# Mutating a minibinder against a VapC toxin family ribonuclease

The target was a VapC toxin family PIN domain ribonuclease from Acidobacteriota.

Target sequence: MSKWVLDSSAILAALQGEPGAERVEAVIGNSQASAVNIAEVFTKLAEAGQLNKHVLDDFYSLGIEIIDFDTDQARKTAELRPVTKHLGLSLGDRSCLALAMLTKATAVTADGAWKKITFCKVDVIR

Starting binder: LKEIDEILAEAEELESKFLSGEISEEEFVKRMFALIKRAKEYAAKSDEEKAPEFKSFPIFLFLYRMKVKRKKREIERRQ

Predicted complex (target, then binder):
């Protein structure tokens, strides 16, 4: 059972060696991520011309448990909109938080706006 | 592309030292992050249109490091 749910910015920080990458690397082999956030990460790879079989095989071996986006998550994601509206969180951001709440895990992000979140545990990596 | 070749050679040397136990995992990770920093600095100076692979080099080094760490665990499991 994974204690951490990674959002897209945390995963990208690790992939690109941005500030806080070391903290993500420490937990990445025992983490989960919503398929919505994985789609965002893969979109960035595709835009950079890097979404190919070799990169994907290596990515899958990192140990991130990719969690399908189901109807319970969809409802929780929607319910988070009113309480996060002032933070400007995207659908992907709320999908990450919804998964973290449903699994009682800590959400891991590179986005400092999440420091204001009080309804679940959040680790801001920088 | 001399800088990229030098970074790759150093990464291979660090892998060898780590797998043999000459350096700790902490030291391996620290020095691999220094290589990523060098790669990013070099990419910032380079003409992206002539050598676009420089933008992807940090991702390559990250995935490489994670593969090396996994290989180390497999070696330790066999012993």
């Amino acid at each position: 059972m994974s204690k951490w749910v990674l959002d897209s910015s945390a995963i990208l920080a690790a992939l690109q060696g941005e500030p806080g990458a070391e903290r993500v690397e420490a937990v990445i082999g025992n983490s989960q991520a919503s398929a919505v956030n994985i789609a965002e990460v893969f979109t960035k790879l595709a835009e950079a011309g890097q979404l190919n079989k070799h990169v994907l095989d290596d990515f899958y071996s990192l140990g991130i448990e990719i969690i399908d986006f189901d109807t319970d998550q969809a409802r929780k994601t929607a319910e988070l909109r009113p309480v996060t509206k002032h933070l400007g969180l995207s659908l992907g951001d709320r999908s990450c938080l919804a998964l973290a709440m449903l699994t009682k895990a800590t959400a891991v992000t590179a986005d400092g706006a999440w420091k204001k979140i009080t309804f679940c545990k959040v680790d801001v990596i920088r | 592309l001399k800088e990229i070749d030098e970074i790759l050679a150093e990464a291979e040397e660090l892998e060898s030292k780590f797998l043999s136990g000459e350096i700790s995992e902490e030291e391996f990770v620290k020095r691999m992050f220094a290589l990523i920093k060098r790669a990013k600095e070099y990419a910032a100076k380079s003409d992206e249109e002539k050598a676009p692979e420089f933008k992807s080099f940090p991702i390559f080094l990250f995935l490489y490091r994670m593969k090396v760490k996994r290989k180390k665990r497999e070696i330790e499991r066999r012993q």

All structures and binding outcomes below came from computation, and none was measured.

## Trial 1: Val29Ile, Ser56Asp, Phe57Leu

In the starting binder, the first template, Val29 on helix 2 grazed target Glu25. On helix 3, Ser56 lay against target Gln50 and Phe57 had no steady partner. Predicted affinity was lower, so the template stayed. The variant could not be placed reliably on the target, leaving the cause open.

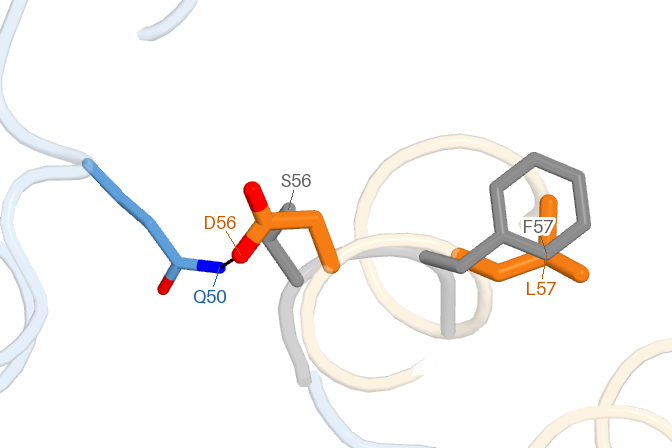
Ser56Asp and Phe57Leu near target Gln50, with old side chains gray, new ones orange and target residues blue. Only one of the repeated predictions is pictured each time, with dashes for its possible hydrogen bonds; the description keeps to bonds found in a majority of the models.

## Trial 2: Lys40His, Ser56Glu, Ile59Gln

Lys40 on helix 2 hydrogen-bonded to the target backbone at Gln16 and Gly17, and Ser56 met target Gln50. Ile59 on helix 3 rested against target Leu15 and Gln16. The set was predicted to be deleterious and was dropped. No dependable pose emerged, but a polar glutamine may have suited Leu15 poorly.

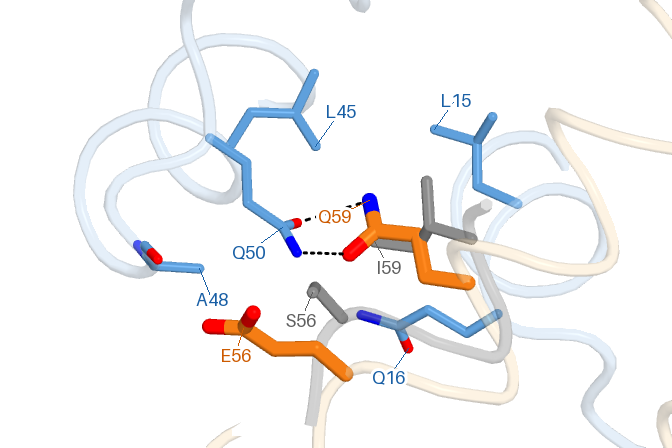
Ile59Gln and Ser56Glu with target Leu15, Gln16 and Gln50.

## Trial 3: Val29His, Ser56Leu, Ile59Leu

These mutations replaced the side chains beside target Glu25, Gln50 and the Leu15–Gln16 pair, respectively. The template was kept, as predicted affinity fell. Without a trustworthy pose, the loss went unexplained.

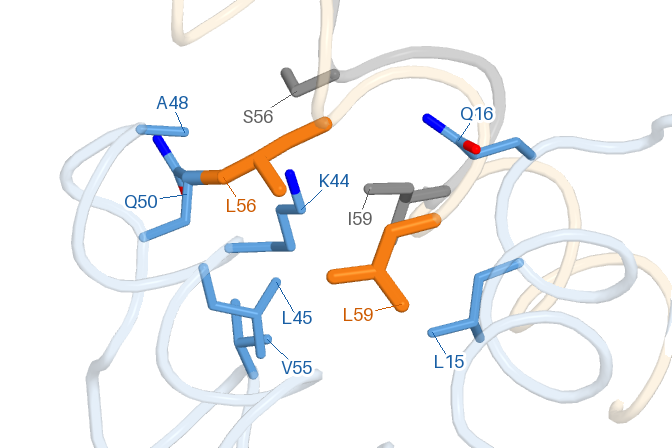
Ile59Leu and Ser56Leu with target Leu15, Gln16 and Gln50.

## Trial 4: Tyr42Leu, Arg65Met, Lys71Glu

Arg65 on helix 3 formed a salt bridge with target Glu25, while Tyr42 and Lys71 had no lasting target contact. Predicted affinity was far higher, and this became the template.

Met65 only brushed target Glu25, and Leu42 and Glu71 stayed off the interface. Binder Val29 and Phe33 now settled against that glutamate, although the binder's own Glu25 also came close and some contacts with target Leu15, Gln16 and Gln50 lapsed. Removing the arginine may have let helix 2 sit closer, but no mutation was tested alone.

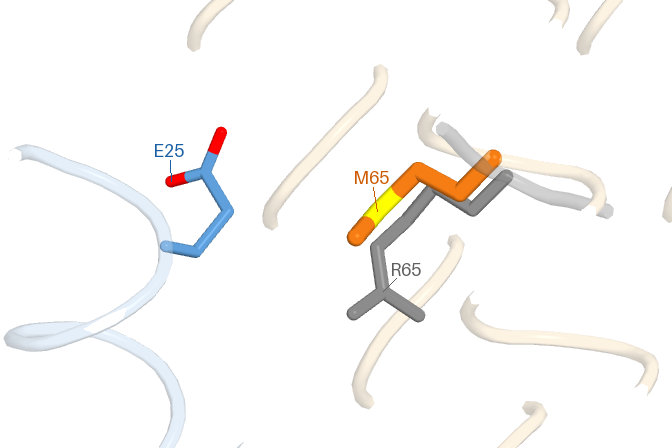
Arg65Met beside target Glu25.

## Trial 5: Phe33Ile, Lys55Met, Phe62Val

Phe33 on helix 2 covered target Ala21, Glu22 and Glu25. On helix 3, Lys55 made a backbone hydrogen bond to target Gln50, and Phe62 nestled among target Ala14, Leu15, Glu25 and Leu62. Predicted to be strongly deleterious, the set was discarded.

Met55 kept the backbone bond, but Ile33 lost its partners and Val62 reached only Leu15. The smaller side chains probably could not fill the space the rings had occupied.

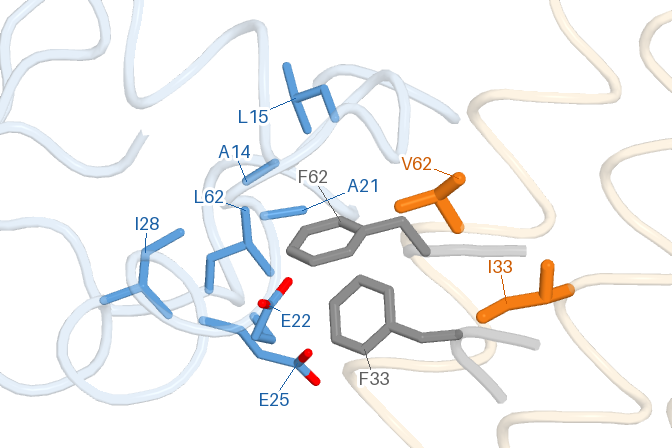
Phe62Val and Phe33Ile with target Ala14, Leu15, Ala21, Glu22 and Glu25.

## Trial 6: Lys67Ala, Arg70Lys

Farther along helix 3, Lys67 formed a salt bridge with target Asp58, and Arg70 hydrogen-bonded to the backbone of target Ser61. Predicted affinity was lower, and neither mutation was kept. Both new residues lacked steady contacts. Alanine cannot pair with a carboxylate, and lysine apparently could not match arginine's reach and bonding geometry.

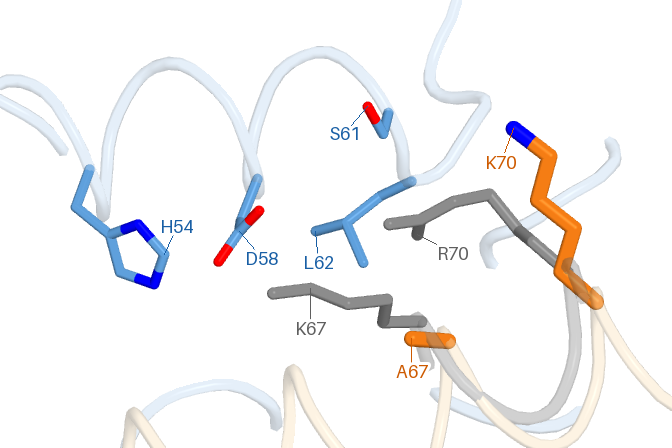
Arg70Lys and Lys67Ala with target Asp58 and Ser61.

## Trial 7: Phe62Met

Only the ring against target Ala14, Leu15, Glu25 and Leu62 was replaced. Predicted affinity dropped sharply, so Phe62 stayed. Methionine touched Leu15 and Gly17, while binder Val29 and Phe33 slipped off target Glu25. A flexible hydrophobic chain seemed a poor substitute for a flat, rigid ring.

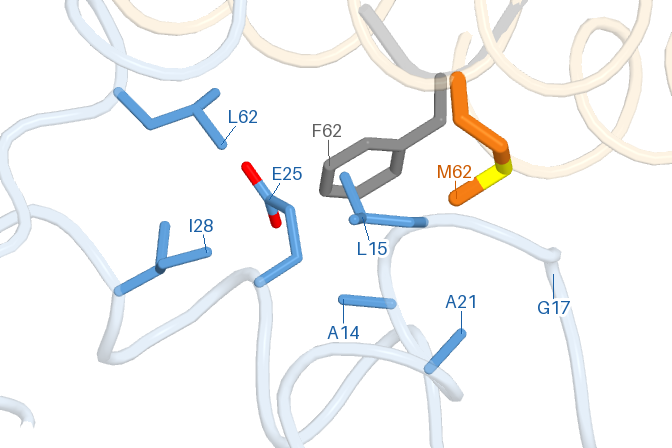
Phe62Met with target Ala14, Leu15, Gly17 and Leu62.

## Trial 8: Lys40Ile, Phe62Tyr

Lys40 bonded to the backbone of target Gly17, and Phe62 occupied the patch around target Ala14 and Leu15. The pair was predicted to be highly deleterious and was set aside. No reliable pose was found. Isoleucine's side chain cannot donate a hydrogen bond, and tyrosine may have put a hydroxyl in nonpolar surroundings.

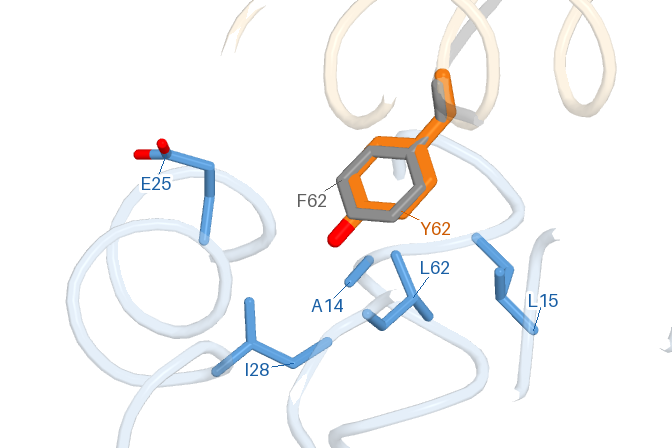
Phe62Tyr laid onto the template's pose, with target Ala14, Leu15 and Ile28.

## Trial 9: Val29Ala, Ile59Pro, Arg70Lys

Val29 leaned on target Glu25, Ile59 on target Gln16, and Arg70 on target Ser61. Lower predicted affinity left the template unchanged. Ala29 lost contact, Pro59 met target Leu15, and Lys70 only skimmed Ser61. The missing arginine hydrogen bond or proline's strain on the helix could have contributed.

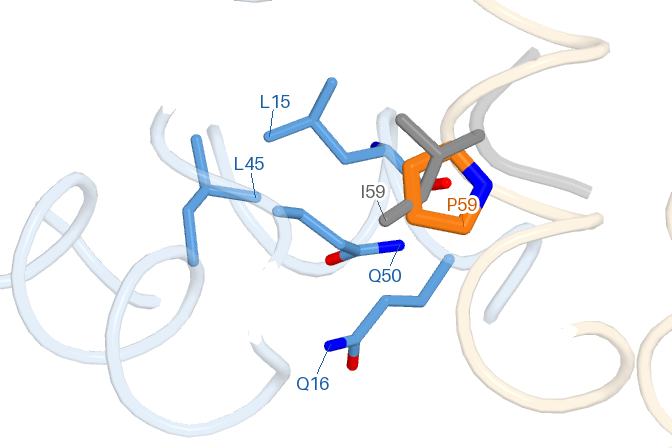
Ile59Pro with target Leu15 and Gln16.

## Trial 10: Pro58Ile

Pro58 on helix 3 made only glancing contact with target Leu15 and Gln16. The mutation was predicted to be beneficial and entered the template.

Ile58 rested against Gln16. Binder Ile59 and Leu63 gained contact with Leu15, and binder Phe62 traded target Leu62 for Ile28. Isoleucine plausibly offered more packing surface while restoring the backbone NH that a helix normally uses.

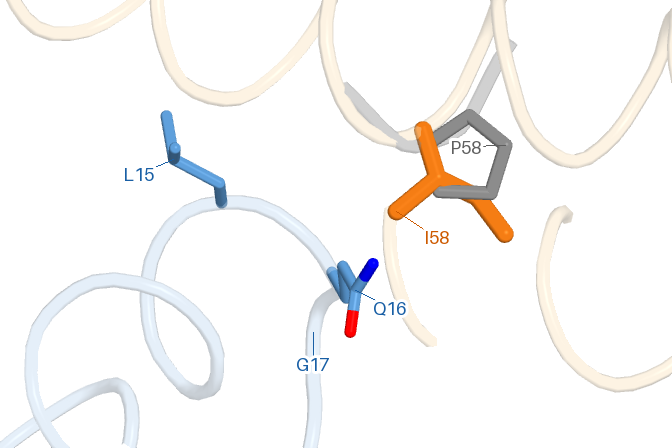
Pro58Ile with target Leu15, Gln16 and Gly17.

## Trial 11: Pro52Lys, Lys55Glu

Early in helix 3, Pro52 and Lys55 both grazed target Gln50. Predicted affinity rose, and both mutations were carried forward. Lys52 had no steady partner and Glu55 still only grazed Gln50, so the contacts did not explain the gain. A lysine and glutamate one turn apart might have stabilized the helix.

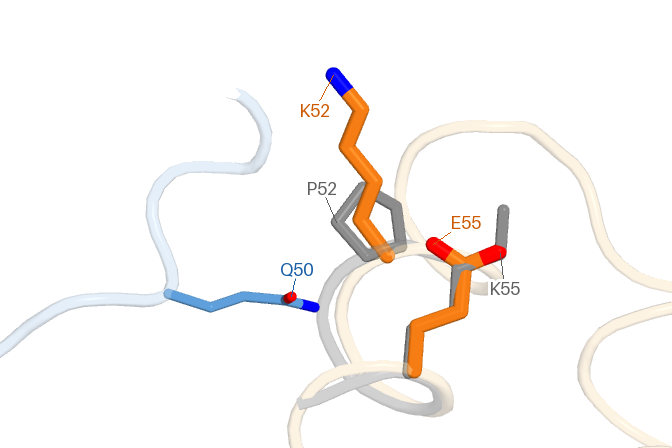
Lys55Glu and Pro52Lys near target Gln50.

## Trial 12: Ile59Leu, Phe62Tyr, Leu63Phe

Ile59, Phe62 and Leu63 surrounded target Leu15, with Leu63 also reaching target Val55, Asp58 and Leu62. The variant had far lower predicted affinity and was dropped.

Leu59 added target Val55, Tyr62 exchanged target Glu25 for Leu62, and Phe63 exchanged target Val55 for Phe59. Contact remained extensive and gave no clear explanation, though the bulkier residues may have fitted less well.

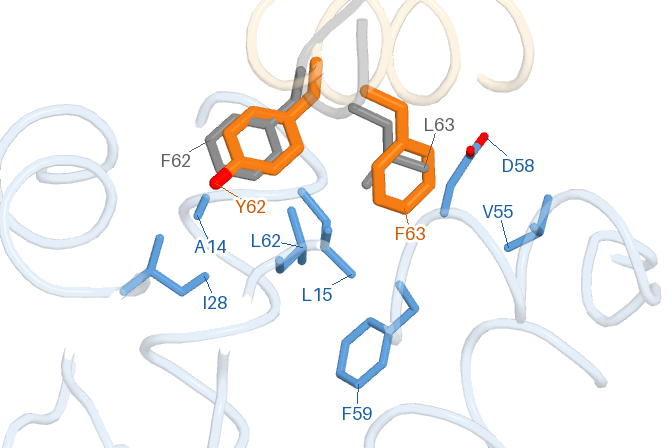
Leu63Phe and Phe62Tyr with target Leu15, Val55, Phe59 and Leu62.

## Trial 13: Leu63Lys

Binder Leu63 sat among target Leu15, Val55, Asp58 and Leu62. Lysine was predicted to be severely deleterious and was not adopted. No convincing pose resulted. Burying a charge among mostly hydrophobic neighbours probably cost more than Asp58 could repay.

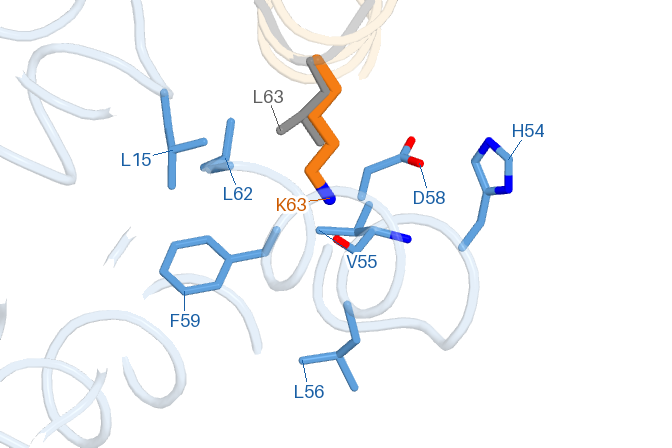
Leu63Lys laid onto the template's pose, with target Leu15, Val55, Asp58 and Leu62.

## Trial 14: Phe62Trp

In this template, Phe62 contacted target Ala14, Leu15 and Glu25. Predicted affinity was much lower with tryptophan, so phenylalanine remained. Trp62 kept those partners, but binder Lys40 lost its salt bridge to target Glu18, and the Glu25 residues of both chains drew close. The larger ring may have shifted the binder unfavorably.

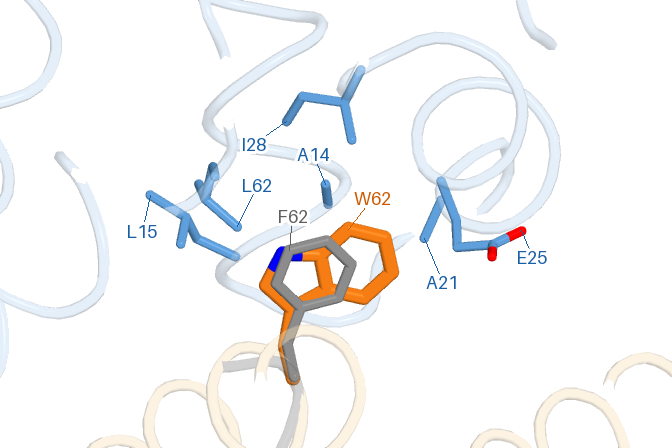
Phe62Trp with target Ala14, Leu15 and Glu25.

## Trial 15: Phe62Trp, Arg70Gly

The same ring swap beside target Leu15 came with replacement of Arg70, the partner of target Ser61. Together they were predicted to be strongly deleterious, and the template stood. Trp62 additionally reached target Ile28 and Leu62, while Gly70 held no contact. The two Glu25 residues again approached, so repulsion and the lost hydrogen bond may have outweighed any extra packing.

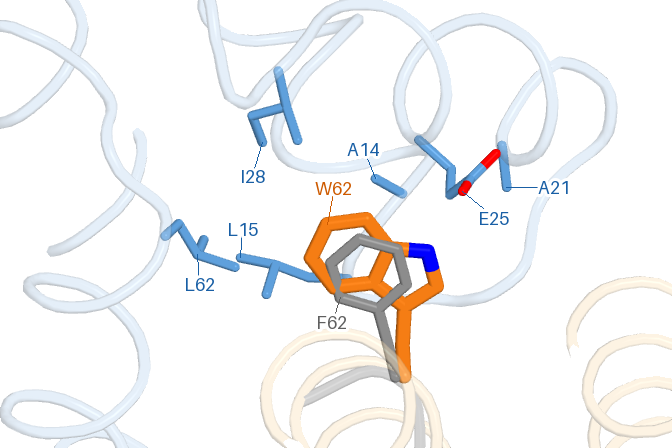
Phe62Trp with target Leu15, Glu25, Ile28 and Leu62.

## Trial 16: Val29Met, Ile58Gln

Val29 lay against target Glu25, and Ile58 against target Gln16. Predicted affinity fell steeply, and the pair was discarded. Met29 kept its partner, but Gln58 only brushed target Leu15 and Gln16, and binder Lys40 lost its bond to the Gln16 backbone. Looser packing there was a plausible cause, though Met29 could not be excluded.

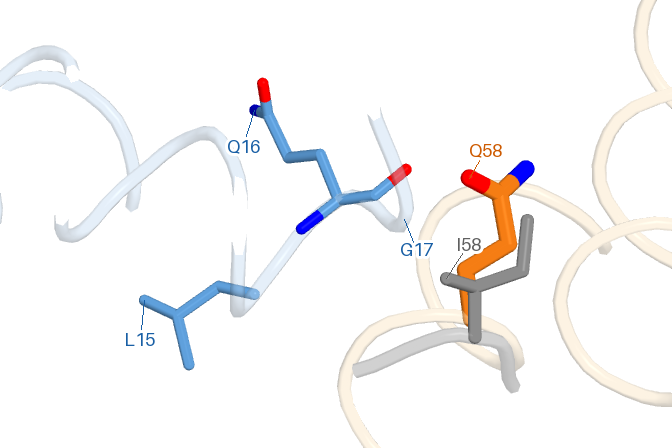
Ile58Gln with target Leu15, Gln16 and Gly17.

## Trial 17: Ile59Lys

Ile59 pressed against target Leu15 and Gln50. With far lower predicted affinity, the variant did not replace the template. It had no dependable pose, but a charged side chain was probably ill suited to covering Leu15.

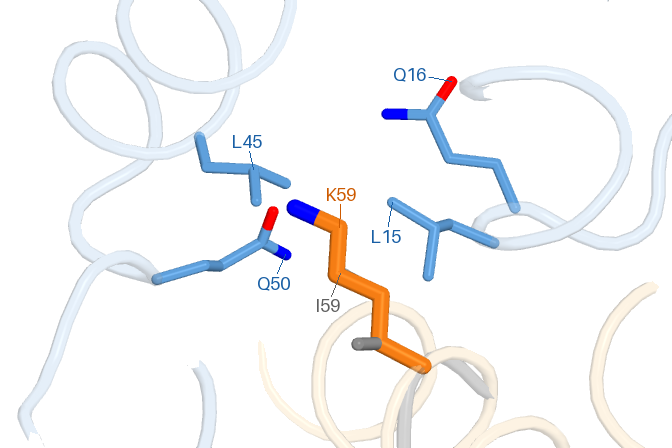
Ile59Lys laid onto the template's pose, with target Leu15, Leu45 and Gln50.

## The final design

The best design came from trial 11 and carried Tyr42Leu, Pro52Lys, Lys55Glu, Pro58Ile, Arg65Met and Lys71Glu. Its predicted affinity was far higher than the starting binder's, and its interface was modelled with confidence.

Final binder: LKEIDEILAEAEELESKFLSGEISEEEFVKRMFALIKRAKELAAKSDEEKAKEFESFIIFLFLYMMKVKREKREIERRQ

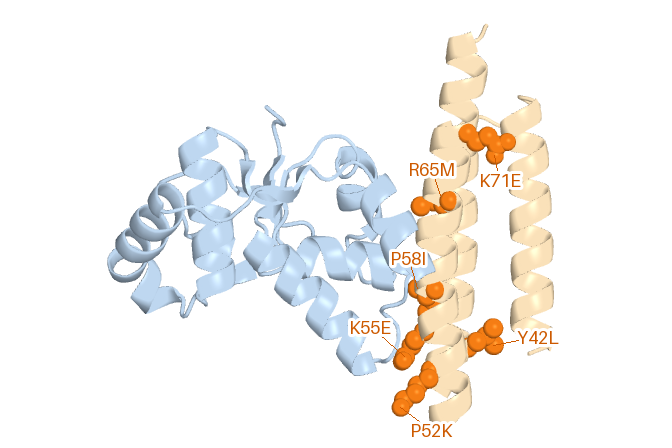
The final complex, with the target pale blue, the binder pale orange and the mutated side chains as orange spheres.

## What this target wants from a binder

The predictions favored a hydrophobic face on binder helix 3, with Ile59, Phe62 and Leu63 around target Leu15 and Ile58 against target Gln16. Position 62 preferred phenylalanine: methionine and tryptophan each sharply lowered predicted affinity, as did combinations containing valine or tyrosine. On helix 2, the favored design used Val29 and Phe33 to cover target Ala21, Glu22 and Glu25.

Around this core, basic binder residues supplied polar contacts: Lys40 with target Gln16 and Glu18, Lys67 with target Asp58, Lys69 with target Glu25, and Arg70 with target Ser61. None was tested alone. Not every salt bridge was needed, since the largest predicted gain included replacing Arg65 with methionine.

The predictions argued against lysine at binder positions 59 or 63, proline at 58, and any of the tested substitutes for Phe62.